# Designing a minibinder against PerR

Our target is the transcriptional regulator PerR from Moorellaceae.

Target sequence: MPAGTVLDLGKFQESERRLTPQRQAVLKAFLELSQEHPTAEAIYQAARRHCPTVGIATVYRSLDLFVQMGLIQKVPSLNGTARYETQKVPHNHFVCLKCGRIYEFDKRPVVDKNIEKEGFEVISSSTVCFGYCPACRQ

Starting minibinder: QLEEEYGKRMLPFEEDGELKIIFRALSKEEILRLFGDPGVVFRYRNRFYKITPKARRIGSLYIFTLEEIEEPQ

Predicted complex (target, then binder):
């Protein structure tokens, strides 16, 4: 970016992705509940604390928009009640075969470059390694 | 540089009296650009802001707190 580049956040009001007060309340509610895999109803109840006039239909439309944007993902449910979560940050996991301990490393897993070259958009990835941790390899 | 480049990947919002911004899936190069010297400046309601290291991560989302600055020259 050139020196002194200024991004006007107000310009988001002119796009289909504009965060209206109702959508902002839905986003805040989701972020508060994100570790609980909230249902749309749970998000709705929490969103009313931020915007009392928000309706359930707006909650669903907002969540669908956030899914479309890749900010969150919808978790399938056998009982038909959808739950929502953040997309997981790509992680490397190491599982010790002796003690069973799982270690997490924040480095992004290597994704085959051909996937994106063929036009696929990678939303998430993960790698699991198996072996012996430092305490167990002795 | 362009709102189109970042606009699909960022969302501003207000929380606890602070202006914050959510980014989806930032690379190291993009982070360096945002925090660089000069870095990216954000304008919101006639005030100017820079991104700060006060951040949280929820899944693939980076949520940064913005700090108000004087209007850049």
């Amino acid at each position: 970016m050139p020196a002194g580049t200024v991004l006007d956040l107000g310009k988001f009001q002119e796009s289909e992705r504009r965060l209206t007060p109702q959508r902002q309340a839905v986003l805040k509610a989701f972020l508060e509940l994100s570790q609980e895999h909230p249902t749309a109803e749970a998000i709705y109840q929490a969103a009313r604390r931020h915007c009392p006039t928000v309706g359930i239909a707006t909650v669903y439309r907002s969540l669908d928009l956030f899914v479309q944007m890749g900010l969150i993902q919808k978790v399938p449910s056998l009982n038909g009640t959808a739950r929502y979560e953040t997309q997981k940050v790509p992680h490397n996991h190491f599982v010790c075969l002796k003690c069973g301990r799982i270690y997490e490393f924040d480095k992004r897993p290597v994704v085959d470059k051909n996937i994106e070259k063929e036009g696929f958009e990678v939303i998430s990835s993960s790698t699991v390694c198996f072996g012996y941790c430092p305490a167990c390899r002795q | 540089q362009l709102e189109e480049e970042y606009g699909k990947r960022m969302l501003p919002f207000e929380e606890d009296g602070e202006l914050k911004i959510i980014f989806r899936a930032l690379s190291k190069e993009e982070i360096l650009r945002l925090f660089g010297d000069p870095g990216v400046v954000f304008r919101y309601r006639n005030r100017f802001y820079k991104i700060t290291p006060k951040a949280r991560r929820i899944g693939s989302l980076y949520i940064f707190t913005l700090e108000e600055i004087e209007e850049p020259q």

Every structure and binding effect we discuss is a model's prediction, and none is an experimental finding.

## The first helix and nearby strands

Introduced together into the starting design, K8L, M10A and Y44D produce a predicted gain in binding. The start has no convincing placement on the target. Now the binder's Ala10 rests against target Phe12, its Leu8 grazes that same ring, and its Asp44 forms a salt bridge with target Arg18. We cannot divide the credit, so all three go forward. This is our parent, the best design so far.

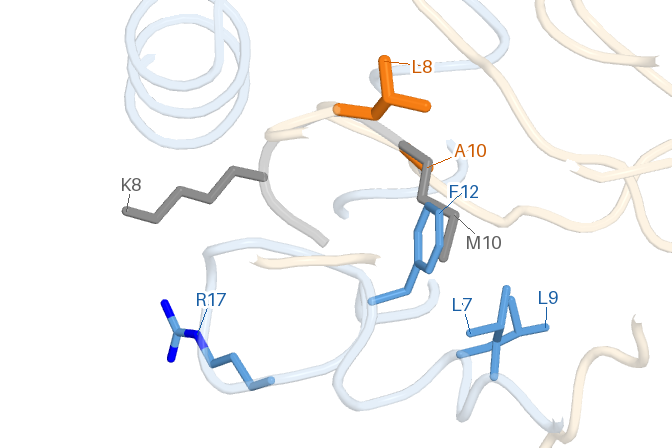
M10A and K8L near target Leu7, Leu9, Phe12 and Arg17, with old side chains gray, new ones orange and target residues blue. Only one of the repeated predictions is pictured each time, with dashes for its possible hydrogen bonds; some don't hold up in repeat predictions, and the text doesn't count them.

Against the parent, the Y6L variant ties on predicted affinity. The binder's Tyr6 has no consistent partner, whereas leucine reaches target Leu7. Meanwhile, a backbone hydrogen bond between binder Gly39 and target Gly4 disappears, perhaps cancelling the benefit. We keep the parent.

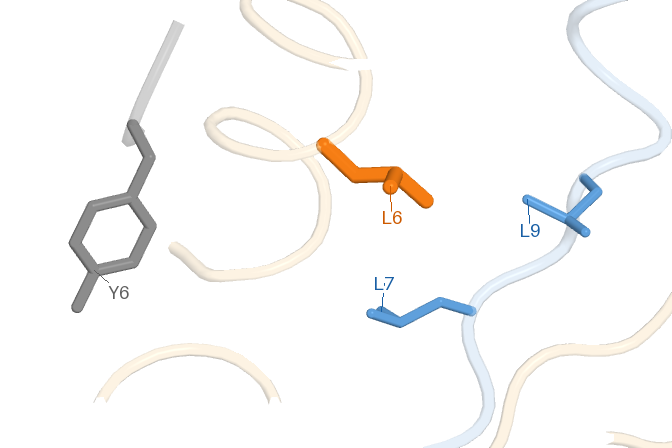
Y6L near target Leu7 and Leu9, with the old binder overlaid on the new pose.

E3R with L11V may leave the binder about as potent as the parent, by prediction. Binder Glu3 lies against target Leu7, while arginine only brushes target Glu14. Binder Leu11 nestles among the target's Leu19, Leu27, Phe66, Met69 and Leu71, and the shorter valine retains only Leu19 and Leu71. Binder Tyr6 does pick up target Met1, but the contacts do not really explain the tie. Neither substitution stays.

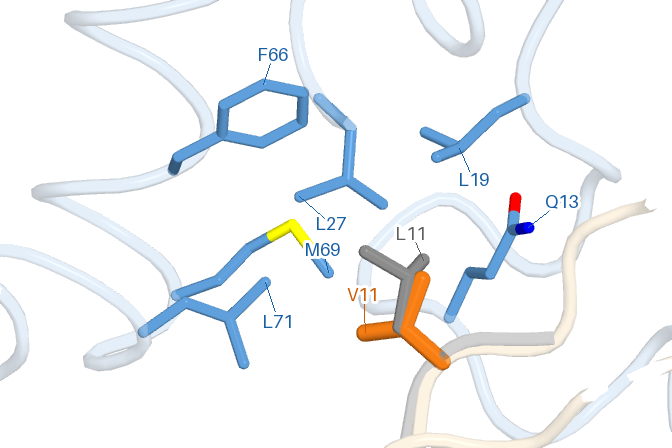
L11V among target Gln13, Leu19, Leu27, Phe66, Met69 and Leu71.

## The sheet and the target's hydrophobic patch

L66F is predicted to be neutral for binding, relative to the parent. The larger ring turns a glancing contact with target Leu9 into proper packing, and other contacts appear nearby. But binder Leu11 loses target Leu27, Phe66 and Leu71. This looks like a trade, and the parent stands.

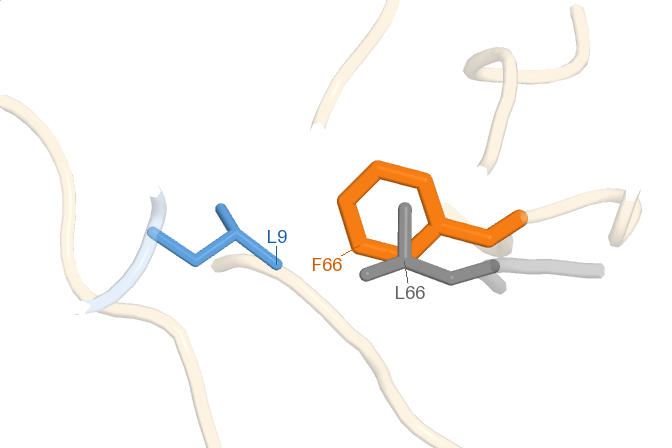
L66F beside target Leu9.

In comparison to the parent, the binder carrying F13T and L19N shows a loss of predicted affinity. No reliable pose remains. In the parent, binder Phe13 lies against target Gln24, Leu27 and Lys28, while binder Leu19 only skims target Leu9. Losing the aromatic surface is a plausible cause, although a polar residue at 19 could also hurt. We drop both.

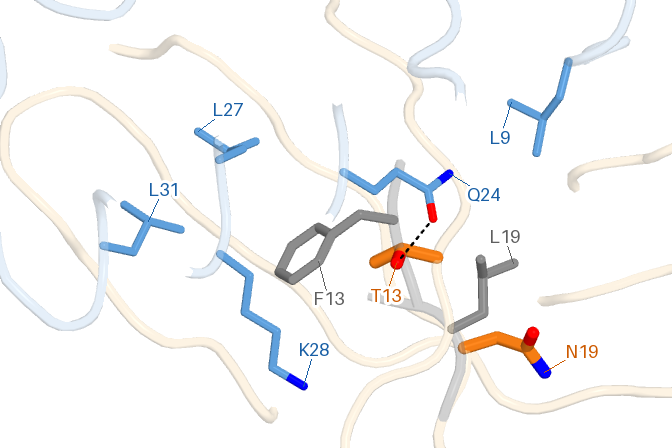
F13T and L19N with target Leu9, Gln24, Leu27, Lys28 and Leu31.

Introduced into the parent, R9Y and R24L produce no net change in predicted binding. Binder Arg9 has faint contacts with target Met69 and Leu71, which tyrosine gives up. At binder position 24, arginine's hydrogen bond to the backbone of target Gly70 gives way to leucine packing on Met69 and Leu71, while binder Leu11 and Ile22 lose some packing. So that hydrogen bond seems replaceable, but we keep the parent.

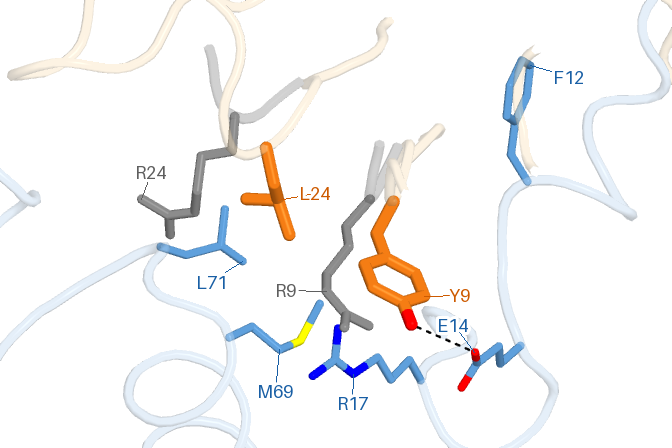
R24L and R9Y near target Phe12, Arg17, Met69 and Leu71, with the old binder overlaid on the new pose.

Against the parent, the variant with P12L, E14T and R43Q comes out level on predicted affinity. The binder's new Leu12 keeps proline's contact with target Leu9, loses target Gln13 and adds a backbone hydrogen bond with target Arg17. Its Thr14 preserves the bonds from its backbone to target Gln24 and Lys28. Its Gln43 still pairs with the backbone of target Leu7 and Leu9, but leaves target Val6. Notice how these backbone bonds survive a change of side chain. None of the three is kept.

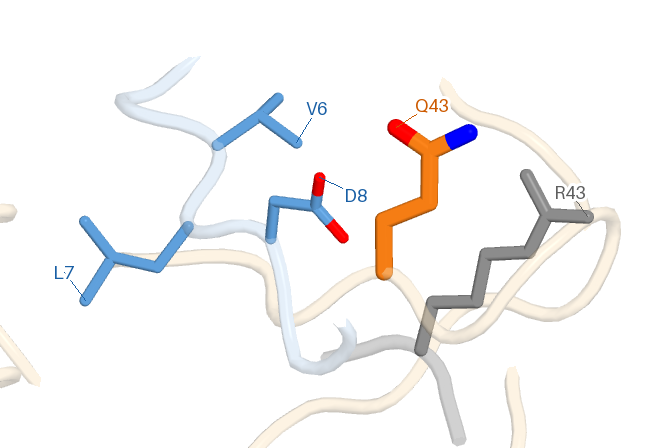
R43Q beside target Val6, Leu7 and Asp8.

L11I, F13E and L19E together are predicted to render the binder far less potent than the parent. The model can no longer place it with confidence. We have reshaped binder Leu11, which sits in the target's hydrophobic patch, and replaced binder Phe13 and Leu19 with charges. Burying carboxylates is costly, which may explain the result, though no substitution is isolated. All are discarded.

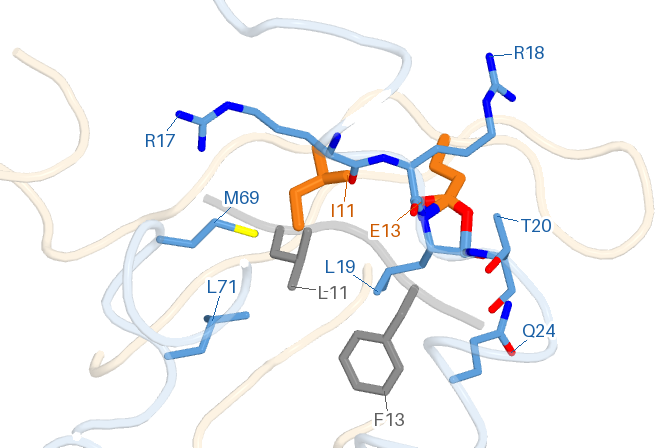
L11I and F13E near target Arg17, Arg18, Leu19, Gln24, Met69 and Leu71.

R24D with L66Q is predicted to be highly detrimental to binding, relative to the parent. Again we get no dependable pose. Aspartate at binder position 24 offers neither arginine's hydrogen bond to target Gly70 nor leucine's greasy surface. Glutamine at binder position 66 puts a polar group near target Leu9 and might disturb the binder's own fold. Either could be responsible, and we keep neither.

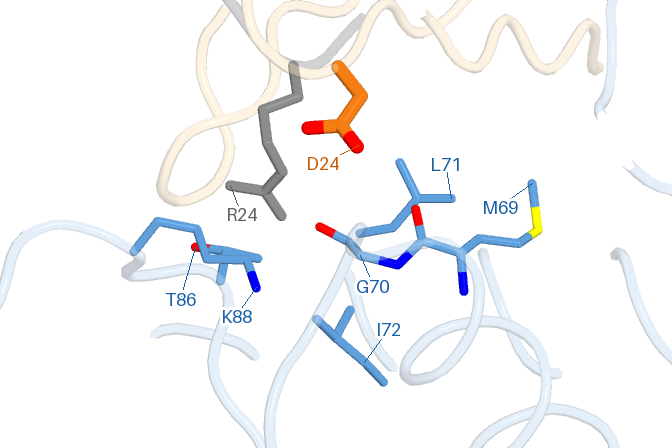
R24D near target Met69, Gly70, Leu71 and Thr86, with the variant overlaid on the earlier design's pose.

## Around target Leu31

In comparison to the parent, the binder carrying I58V shows a gain in predicted affinity. Binder Ile58 touches target Leu31 and Thr86, and valine touches just Leu31. The contacts alone do not explain the gain, though the smaller side chain may fit more comfortably. This becomes the parent.

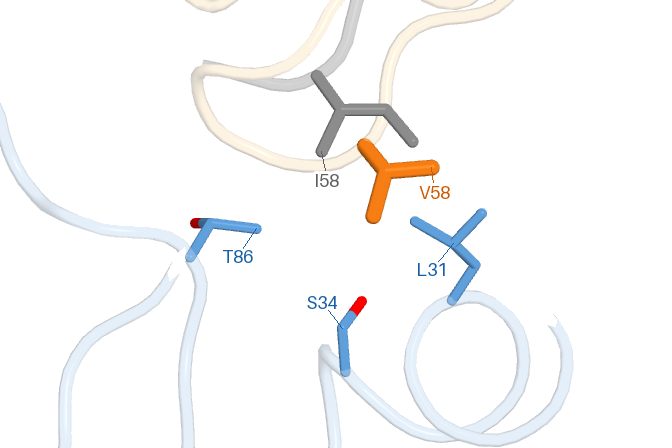
I58V beside target Leu31, Ser34 and Thr86.

Introduced into this parent, G7Q and I22L are predicted to strengthen binding. Binder Gly7 has no lasting contact, while glutamine lies against target Leu7 and Phe12, and generally suits a helix better. At binder position 22, isoleucine meets only target Leu27, while leucine also reaches Leu31 and Leu71. Binder Arg24 gains packing on target Leu71 and Gln87, too. Either substitution could be helping, and both go forward.

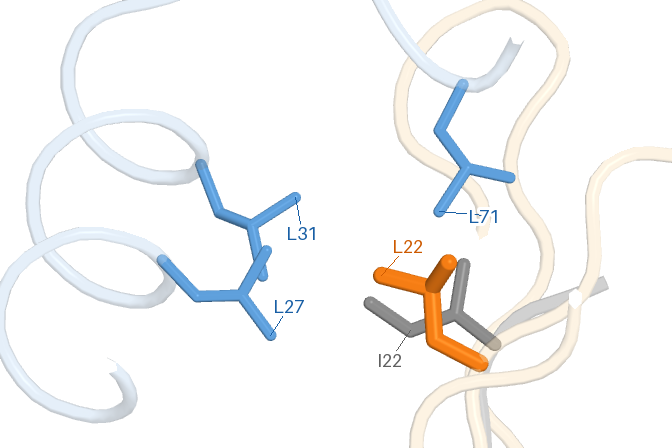
I22L among target Leu27, Leu31 and Leu71.

## Along the target's N-terminal stretch

Against the parent, the Y6F variant loses on predicted affinity. Where binder Tyr6 has no regular partner, phenylalanine meets target Leu7, Leu9 and Phe12. But look at the neighbours: binder Gln7 loses target Leu7, Ala10 loses target Phe12, and Leu11 loses target Phe66. The new packing seems to displace more useful contacts, so tyrosine stays.

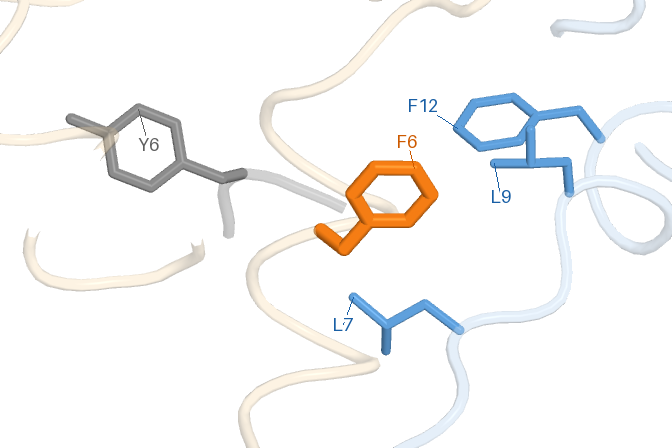
Y6F beside target Leu7, Leu9 and Phe12.

P12A with A25D may render the binder less potent than the parent, according to the model. At binder position 12, alanine gives up proline's packing on target Leu9 and hydrogen-bonds through its backbone to target Gln13. Binder position 25 makes no stable contact either way. Despite some gains elsewhere, binder Gln7 loses target Leu7 and Phe12, and binder Leu22 loses target Leu31. We might suspect the small alanine, but cannot clear the aspartate. Both are dropped.

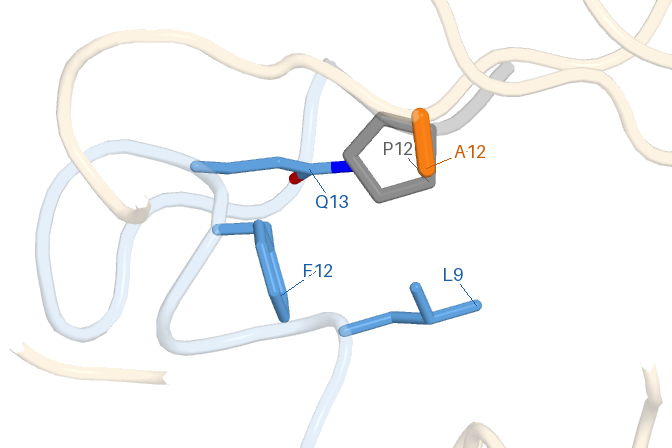
P12A near target Leu9, Phe12 and Gln13.

V40I is expected to be neutral for binding, relative to the parent. Both side chains at this binder position touch target Met1 and Leu7, so the extra carbon finds no new partner. We keep valine.

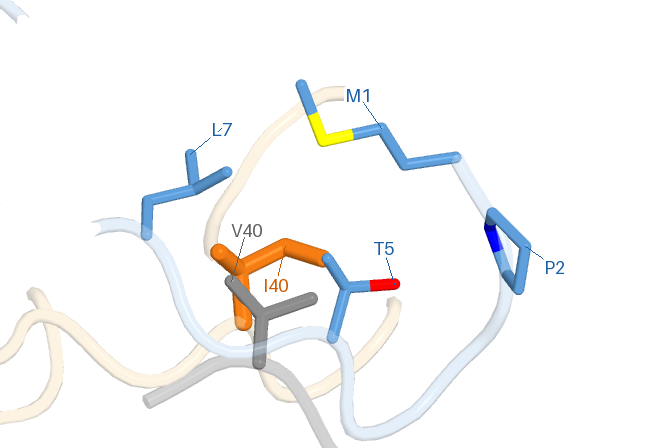
V40I near target Met1, Pro2, Thr5 and Leu7.

In comparison to the parent, the binder carrying A10L shows a large loss of predicted affinity. Leucine, like alanine, touches target Phe12. However, binder Gln7 loses target Leu7, Phe13 loses target Lys28, and Ile21 loses target Phe12. The extra bulk probably pushes the surfaces apart, which would also fit the start's uncertain placement with methionine here. Alanine stays.

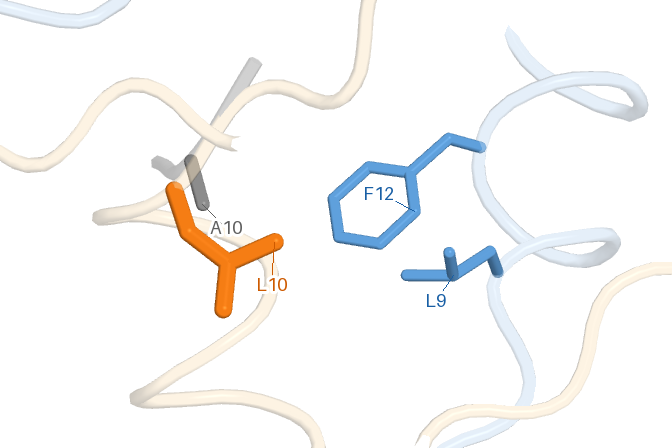
A10L beside target Leu9 and Phe12.

Introduced into the parent, P12I produces a predicted gain in binding. Binder Pro12 contacts target Leu9. Isoleucine adds target Phe12 and Arg18, and forms backbone hydrogen bonds with target Arg17 and Leu19, although binder Ala10, Ile21 and Phe42 lose Phe12. Unlike proline, it has a backbone NH to donate. So do alanine and leucine, which bring no gain alongside other substitutions, so isoleucine's branched, strand-favoring shape may matter too. We keep it.

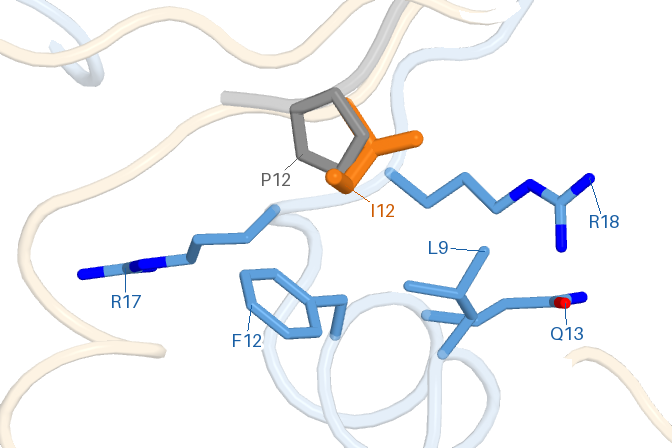
P12I among target Leu9, Phe12, Gln13, Arg17 and Arg18.

## The whole interface

That gives us the best design overall, carrying G7Q, K8L, M10A, P12I, I22L, Y44D and I58V. It has a confidently modelled interface and is predicted to bind far better than the start.

Final sequence: QLEEEYQLRALIFEEDGELKILFRALSKEEILRLFGDPGVVFRDRNRFYKITPKARRVGSLYIFTLEEIEEPQ

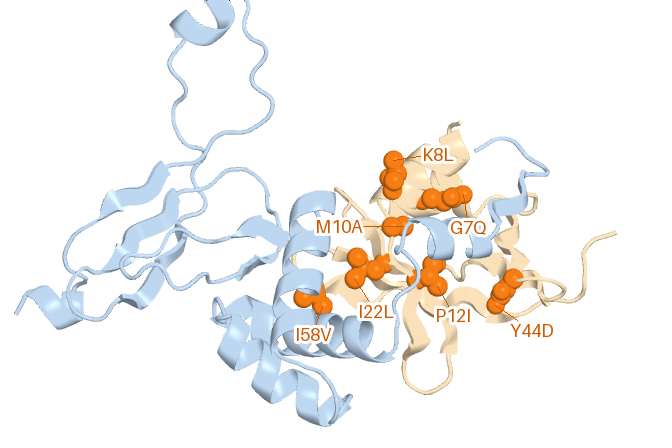
The final complex, with the target pale blue, the binder pale orange and side chains that differ from the start as orange spheres.

So what does PerR want from a binder? The predictions favor backbone pairing in two places: binder residues 39, 41 and 43 along the target's Gly4 to Leu9, and isoleucine at binder position 12 against target Arg17 and Leu19.

They also favor well-fitted hydrophobic side chains. Binder Leu11 and Leu22 cover the patch around target Leu27 and Leu71, Phe13 lies against target Leu19, Gln24 and Leu27, and the compact Val58 meets target Leu31. Polar residues complete the interface, though their individual worth is untested: binder Gln7 rests on target Phe12, Arg24 bonds to target Gly70, and Arg43 and Asp44 form salt bridges with target Asp8 and Arg18.

The predictions argue against bulk at binder position 10, phenylalanine at 6, and polar replacements at 13 and 19 together or at 24 and 66 together. Near target Phe12 especially, they favor a side chain that fits while leaving its neighbours' contacts in place.